Nanobody variants against a Rotaria importin N-terminal domain-containing protein

Target, possibly one domain of the protein: MESSSDLRSMIEQTLTMIITPDQQLIEKGQTQLQALELLDTYALALTEISIDNKRDISIRQLAGVLLRKYVSKHWTKDIENFIEPEVPEQVCR

Starting nanobody, numbered sequentially rather than by an antibody scheme: EVQLQESGGGLVQAGGSLRLSCAASGSTFGIDPMGWYRQAPGKQREVVAVIFSSGTTLYVDSVKGRFTISRDNAKNTVYLQMNSLKPEDTAVYYCNVQFEGNIPLFEWGKGTLVTVSS

The two are predicted to dock like this:
Amino acid sequence: MESSSDLRSMIEQTLTMIITPDQQLIEKGQTQLQALELLDTYALALTEISIDNKRDISIRQLAGVLLRKYVSKHWTKDIENFIEPEVPEQVCR
Amino acid sequence: EVQLQESGGGLVQAGGSLRLSCAASGSTFGIDPMGWYRQAPGKQREVVAVIFSSGTTLYVDSVKGRFTISRDNAKNTVYLQMNSLKPEDTAVYYCNVQFEGNIPLFEWGKGTLVTVSS
């Protein structure tokens, strides 16, 4: 399942696990989310969830937090990759 | 209920290769995605590679170009070919299935130990 709506549904169910007051469900959801983070449409899906006013506020807020974490993490990786290129010349962003 | 069985771990020297297998059995209709995680001593379990039934594959950066995940959908079996192994790859490797249809699963395999010596 890799369609945009299927991915969004998987992410929403995973976020629901994370906000449940059950440590085993929280840990499982966080671990499952690691795999979904690898999809190139992950940030788009989080954005769509975070702005969908038909979703529960707790899910929207968590999607927003995760989106900010994702952007910060990948911004740092992009800077490191760019500064240490396979070409010997250094390029700053 | 889905059951997962990993195999193929062992001791190998740096630069070597191993192939892991994981068979899913039980009620396996609609399971997707399947994947591999690993846990080094004292560390949290982290994703390594994921494969969807469509054939889409995803990898963490640290294993790209060295590891290859593949899947036999008819057998509900996932494989991880690990080449150019490094001591940093030493961990217990766990197989996972995330969903059966739209229902999140909570099942992991028992894990298989991979030890890479320098």

All structures and binding outcomes here are computed predictions, not measurements.

1. What does changing F to M at position 52, in the binder's CDR2, do? Result: The variant ranks worse than the starting design, which remains the baseline. F52 rests against target L39, whereas with methionine the complex cannot be modelled reliably. This flexible side chain may fill the space less well.

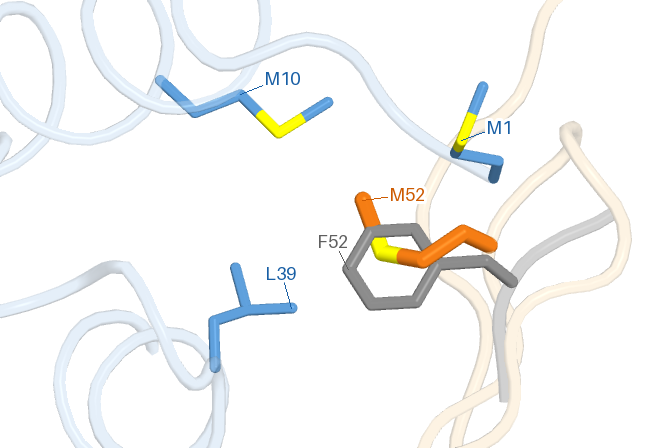
F to M at position 52 with target M1, M10 and L39; close-ups show the old side chain gray, the new orange and target residues blue. Only one of the repeated predictions is pictured each time, with dashes for its possible hydrogen bonds; the discussion ignores those that don't recur across predictions.

2. What about S to T at position 53 with L to N at position 58, both in CDR2? Result: The pair is predicted to be tolerated, ranking about level, and is not kept. Neither S53 nor T53 holds a steady target contact. L58 lies against target L38 and L39, while the polar N58 retains only L39. The binder shifts, and its Y37 trades a hydrogen bond to the target's T31 backbone for one to Q32, so gains may offset losses.

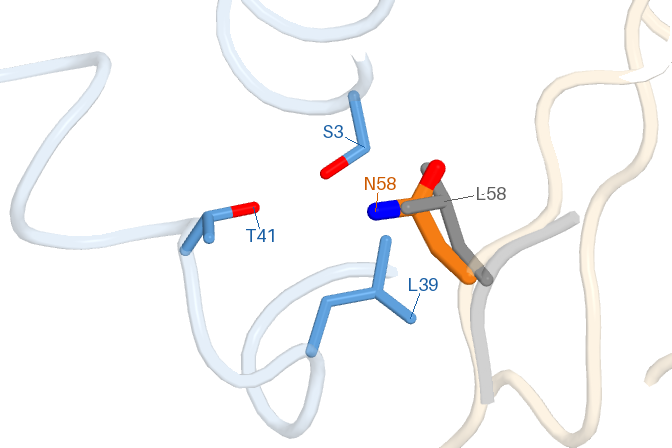
L to N at position 58 with target S3, L39 and T41, the old binder overlaid on the new pose.

3. How does F to L at position 52 fare? Result: It ranks better and becomes the baseline. Position 52 now leans on target E2 instead of L39, and binder F99 moves from target Q13 to Q32, while binder R45 and V47 each give up contact. A compact, branched side chain may fit here better than a ring or methionine's longer chain.

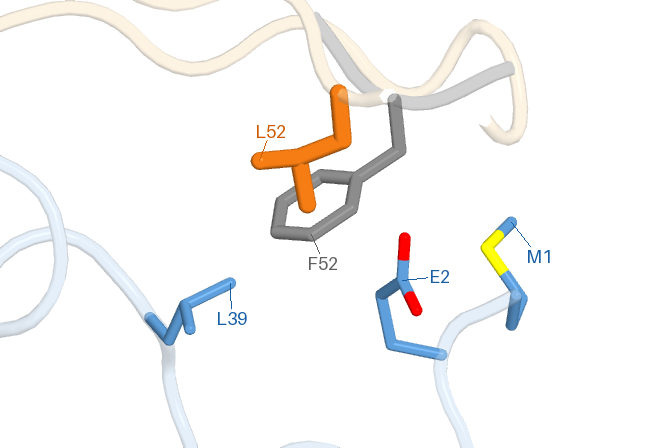
F to L at position 52 with target M1, E2 and L39.

4. What follows from N to L at position 96, in CDR3? Result: The change is predicted to be severely damaging and is dropped. N96 has no stable contact with the target, yet leucine leaves the binder's placement uncertain. The contacts do not explain this; asparagine might support the loop's shape.

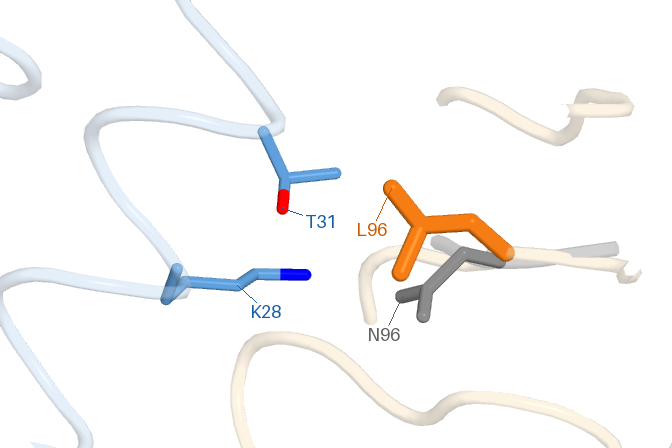
N to L at position 96, overlaid on the earlier pose, with target K28 and T31.

5. How does Y to I at position 59, in CDR2, compare? Result: This variant ranks far worse and is discarded. Y59 only grazes target L38, and isoleucine yields no dependable model of the complex. So faint a contact hardly accounts for the loss, and the tyrosine may matter within the nanobody itself.

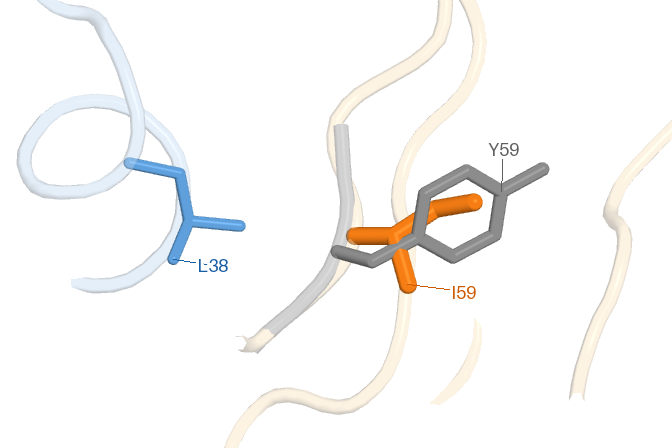
Y to I at position 59, overlaid on the earlier pose, with target L38.

6. What happens with E to D at position 107, in CDR3? Result: It is predicted to be highly damaging, so E107 stays. The glutamate makes no lasting target contact, but shortening it while keeping the charge leaves no trustworthy binding arrangement. The contacts offer no reason.

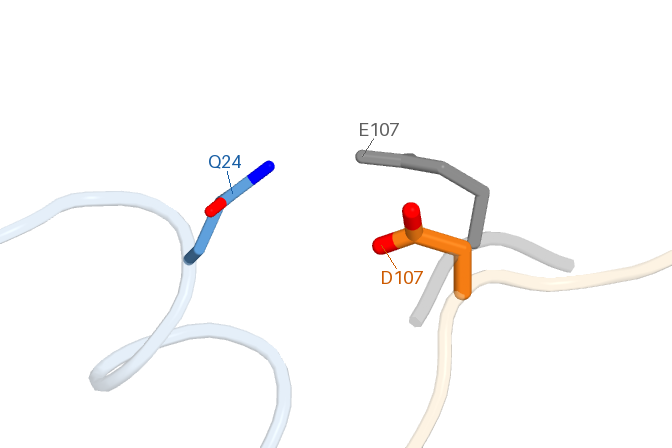
E to D at position 107, overlaid on the earlier pose, with target Q24.

7. What is the effect of S to R at position 54, in CDR2? Result: The change is predicted to be advantageous and joins the baseline. S54 hydrogen-bonds to target E2. R54 lies along target M1 and E2, bonds to both through its backbone and forms a salt bridge with D6, while binder T56 adds hydrogen bonding to E2. A long, positive side chain plausibly suits this acidic end of the target.

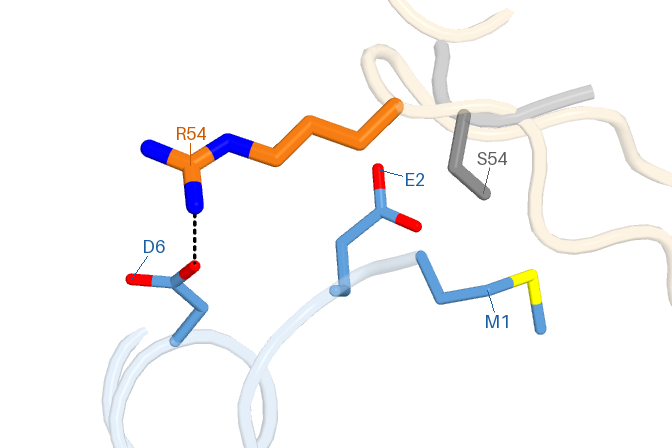
S to R at position 54 with target M1, E2 and D6.

8. How do T to N at position 56, in CDR2, and F to G at position 99, in CDR3, fare together? Result: They rank far worse and are not adopted. T56 touches target M1 and hydrogen-bonds to E2, whereas N56 merely rests against E2. F99 covers target Q32 and L36 and bonds to Q32 through its backbone; glycine, with no side chain, offers just a backbone bond to K28. Either loss could be responsible.

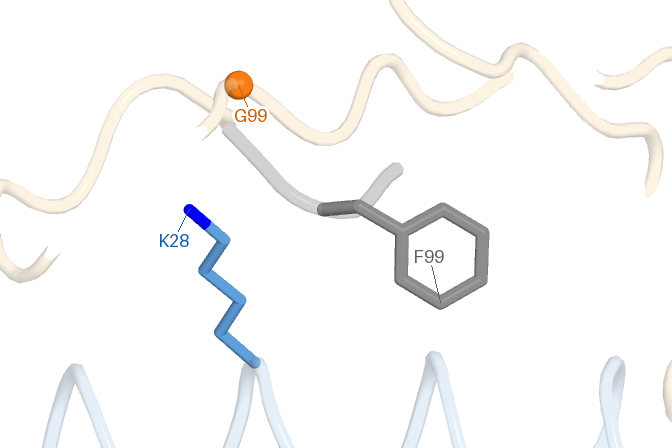
F to G at position 99 with target K28, the old binder overlaid on the new pose.

9. What about T to S at position 56 with F to Y at position 106, in CDR3? Result: The combination is predicted to be very damaging, and the baseline stands. Serine keeps a hydrogen bond to target E2 but loses the rest of threonine's hold on M1 and E2. F106 nestles against target E27, K28 and T31, while Y106 just brushes K28. The missing methyl, the added hydroxyl or both may be at fault.

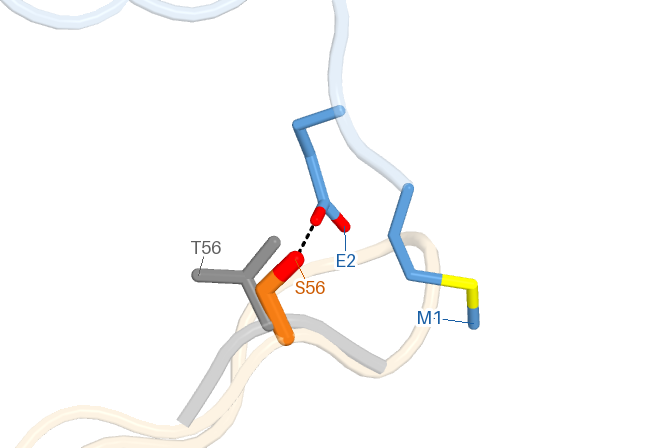
T to S at position 56 with target M1 and E2.

10. What comes of R to S at position 54 with F to W at position 106? Result: The variant ranks far worse and is set aside. No reliable complex emerges to replace R54's contacts with target M1, E2 and D6, or F106's with E27, K28 and T31. Earlier designs with S54 could be placed on the target, which hints that tryptophan's bulk contributes, though it is not tested alone.

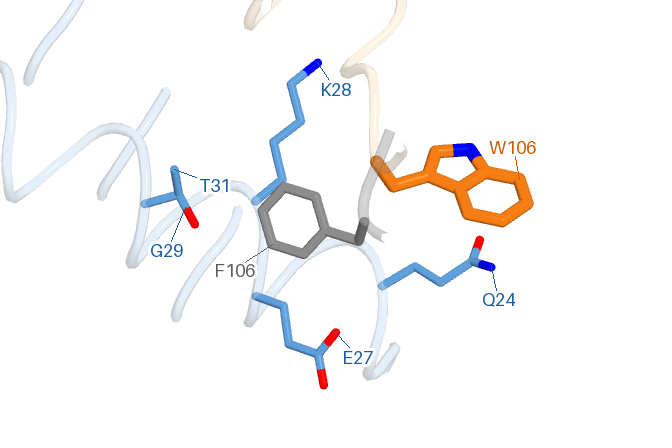
F to W at position 106, overlaid on the earlier pose, with target Q24, E27, K28, G29 and T31.

11. What does T to I at position 56 do on its own? Result: Predicted to be severely damaging, it is not kept. Isoleucine still touches target M1 but has no hydroxyl, and the hydrogen bonds to E2 vanish. Binder R54 also loses its bond to E2 and its salt bridge with D6. Threonine probably fits by combining a hydroxyl with a small nonpolar branch, which asparagine, serine and isoleucine cannot.

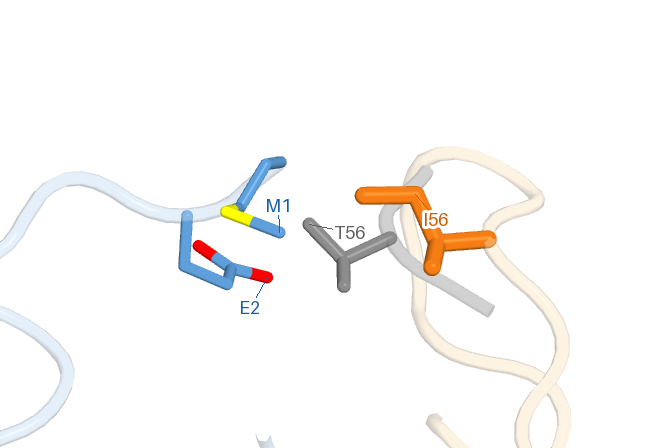
T to I at position 56 with target M1 and E2.

12. How does G to S at position 101, in CDR3, turn out? Result: The change is predicted to be tolerated, with no clear gain, so G101 remains. Both residues only skim target Q13, suggesting room for a small side chain but little for it to grip.

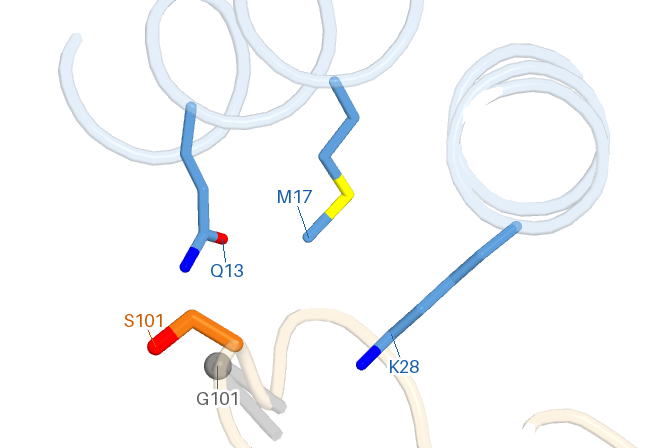
G to S at position 101 with target Q13, M17 and K28.

13. What happens with S to R at position 53 and Q to L at position 98, in CDR3? Result: The pair ranks better, and both changes enter the baseline. R53 keeps serine's backbone bond to target E2. Where Q98 lightly touches target T31, Q32 and A35, L98 settles against Q32. Binder F99 gains target A35, L105 reaches Q24 and W108 hydrogen-bonds to E27, although T56 loses its backbone bond to E2. Snugger CDR3 packing or extra positive charge near E2 could help, but neither change is isolated.

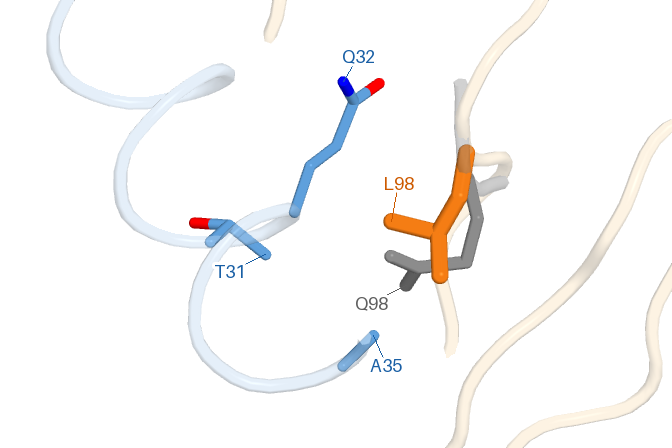
Q to L at position 98 with target T31, Q32 and A35.

14. What about L to R at position 98? Result: It ranks far worse, and L98 stays. Arginine scarcely meets target Q32, against which leucine sits closely. The binder shifts, its V47 and V97 lose backbone bonds to target Q34 and K28 respectively, and its F99 leaves A35. A long, charged side chain seems a poor fit against this stretch of helix.

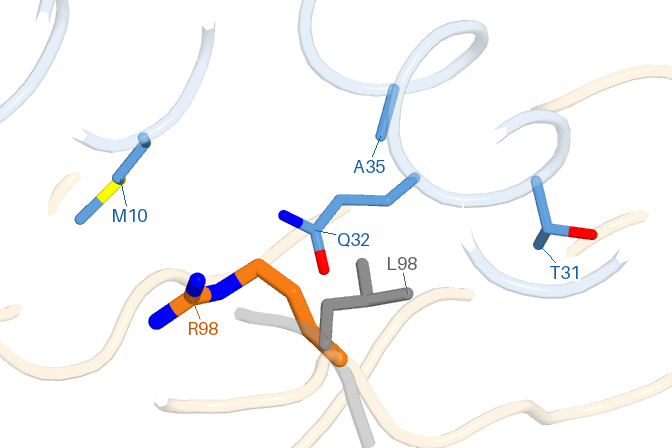
L to R at position 98 with target M10, T31, Q32 and A35.

15. What follows from I to A at position 103, in CDR3? Result: The ranking is essentially unchanged, and the baseline is retained. I103 contacts target M17, L25 and K28, while alanine holds none of them steadily, and binder L105 loses target Q24. These contacts apparently add little to predicted binding.

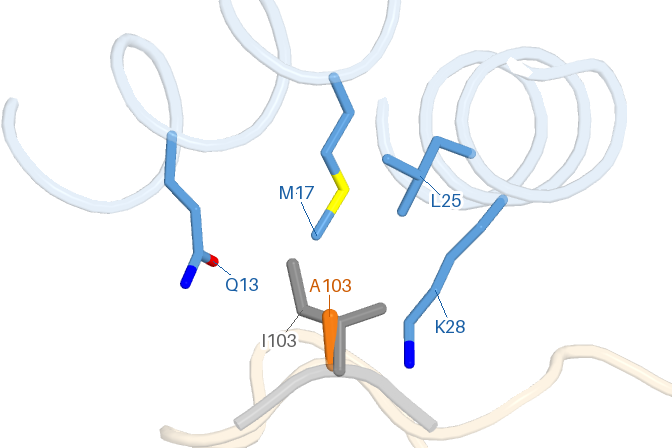
I to A at position 103 with target Q13, M17, L25 and K28.

16. And I to L at position 103? Result: Leucine is predicted to be tolerated, ranking about the same, and is not carried forward. It gives up target M17 and L25 and only grazes K28, while binder F99 and L105 lose target A35 and Q24 respectively. Close packing at position 103 again looks dispensable.

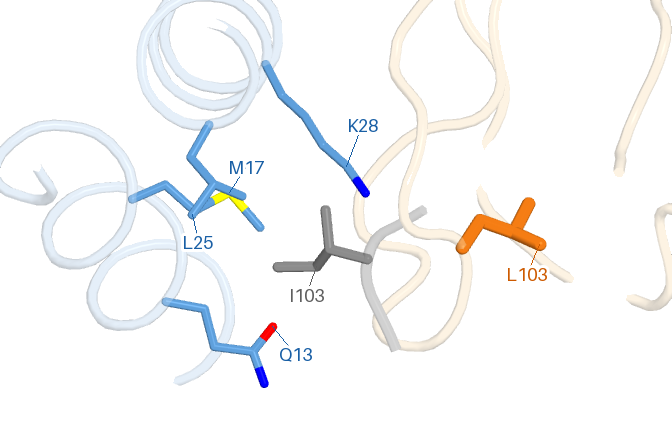
I to L at position 103 with target Q13, M17, L25 and K28.

17. How do Y to K at position 59 and L to I at position 98 fare? Result: Together they are predicted to be highly damaging and are dropped. K59, like tyrosine, hardly reaches target L38. I98 sits against target A35 instead of Q32, and binder Y37 and V97 lose hydrogen bonds to the target's T31 backbone and K28 respectively. Isoleucine's branching near the backbone may disturb the fit, but replacing Y59 is also costly in variant 5, so the cause remains open.

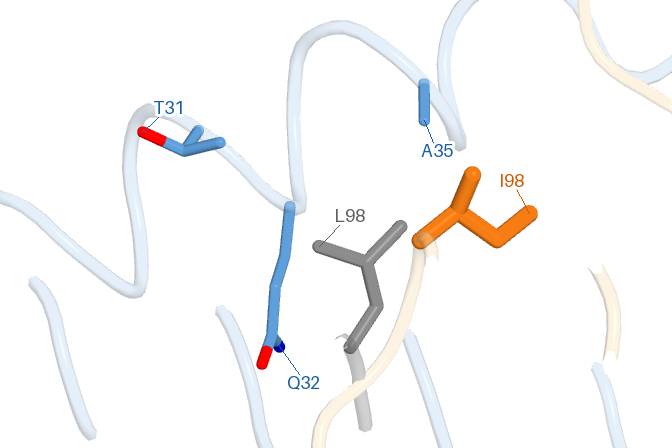
L to I at position 98 with target T31, Q32 and A35.

The best design overall is variant 13, carrying L52, R53, R54 and L98. It ranks far better than the start, and its interface is predicted with confidence.

Final sequence: EVQLQESGGGLVQAGGSLRLSCAASGSTFGIDPMGWYRQAPGKQREVVAVILRRGTTLYVDSVKGRFTISRDNAKNTVYLQMNSLKPEDTAVYYCNVLFEGNIPLFEWGKGTLVTVSS

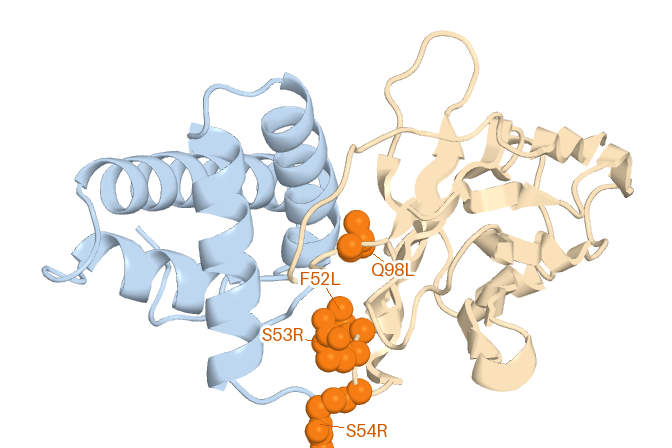
The final complex, target pale blue and binder pale orange, with side chains that differ from the start as orange spheres.

What does this target want from a binder? Around target M1 and E2, the predictions favor a CDR2 with compact leucine at 52, arginine at 54 and threonine's hydroxyl and methyl at 56. R54's salt bridge with target D6 is not seen in the final model, so its packing and backbone bonding may matter as much as its charge.

Along the target helix from E27 to L36, the predictions favor nonpolar side chains at binder L98, F99 and F106, although the phenylalanines are replaced only in paired changes. The binder's framework contributes too: Y37, R45, V47 and W108 engage that helix, and D61 forms a salt bridge with target K77.

Binder positions 101 and 103 accept the modest changes tried. The predictions argue against methionine at 52, isoleucine at 56 and arginine at 98. They also favor leaving binder Y59, N96 and E107 alone, even though these make little or no contact with the target.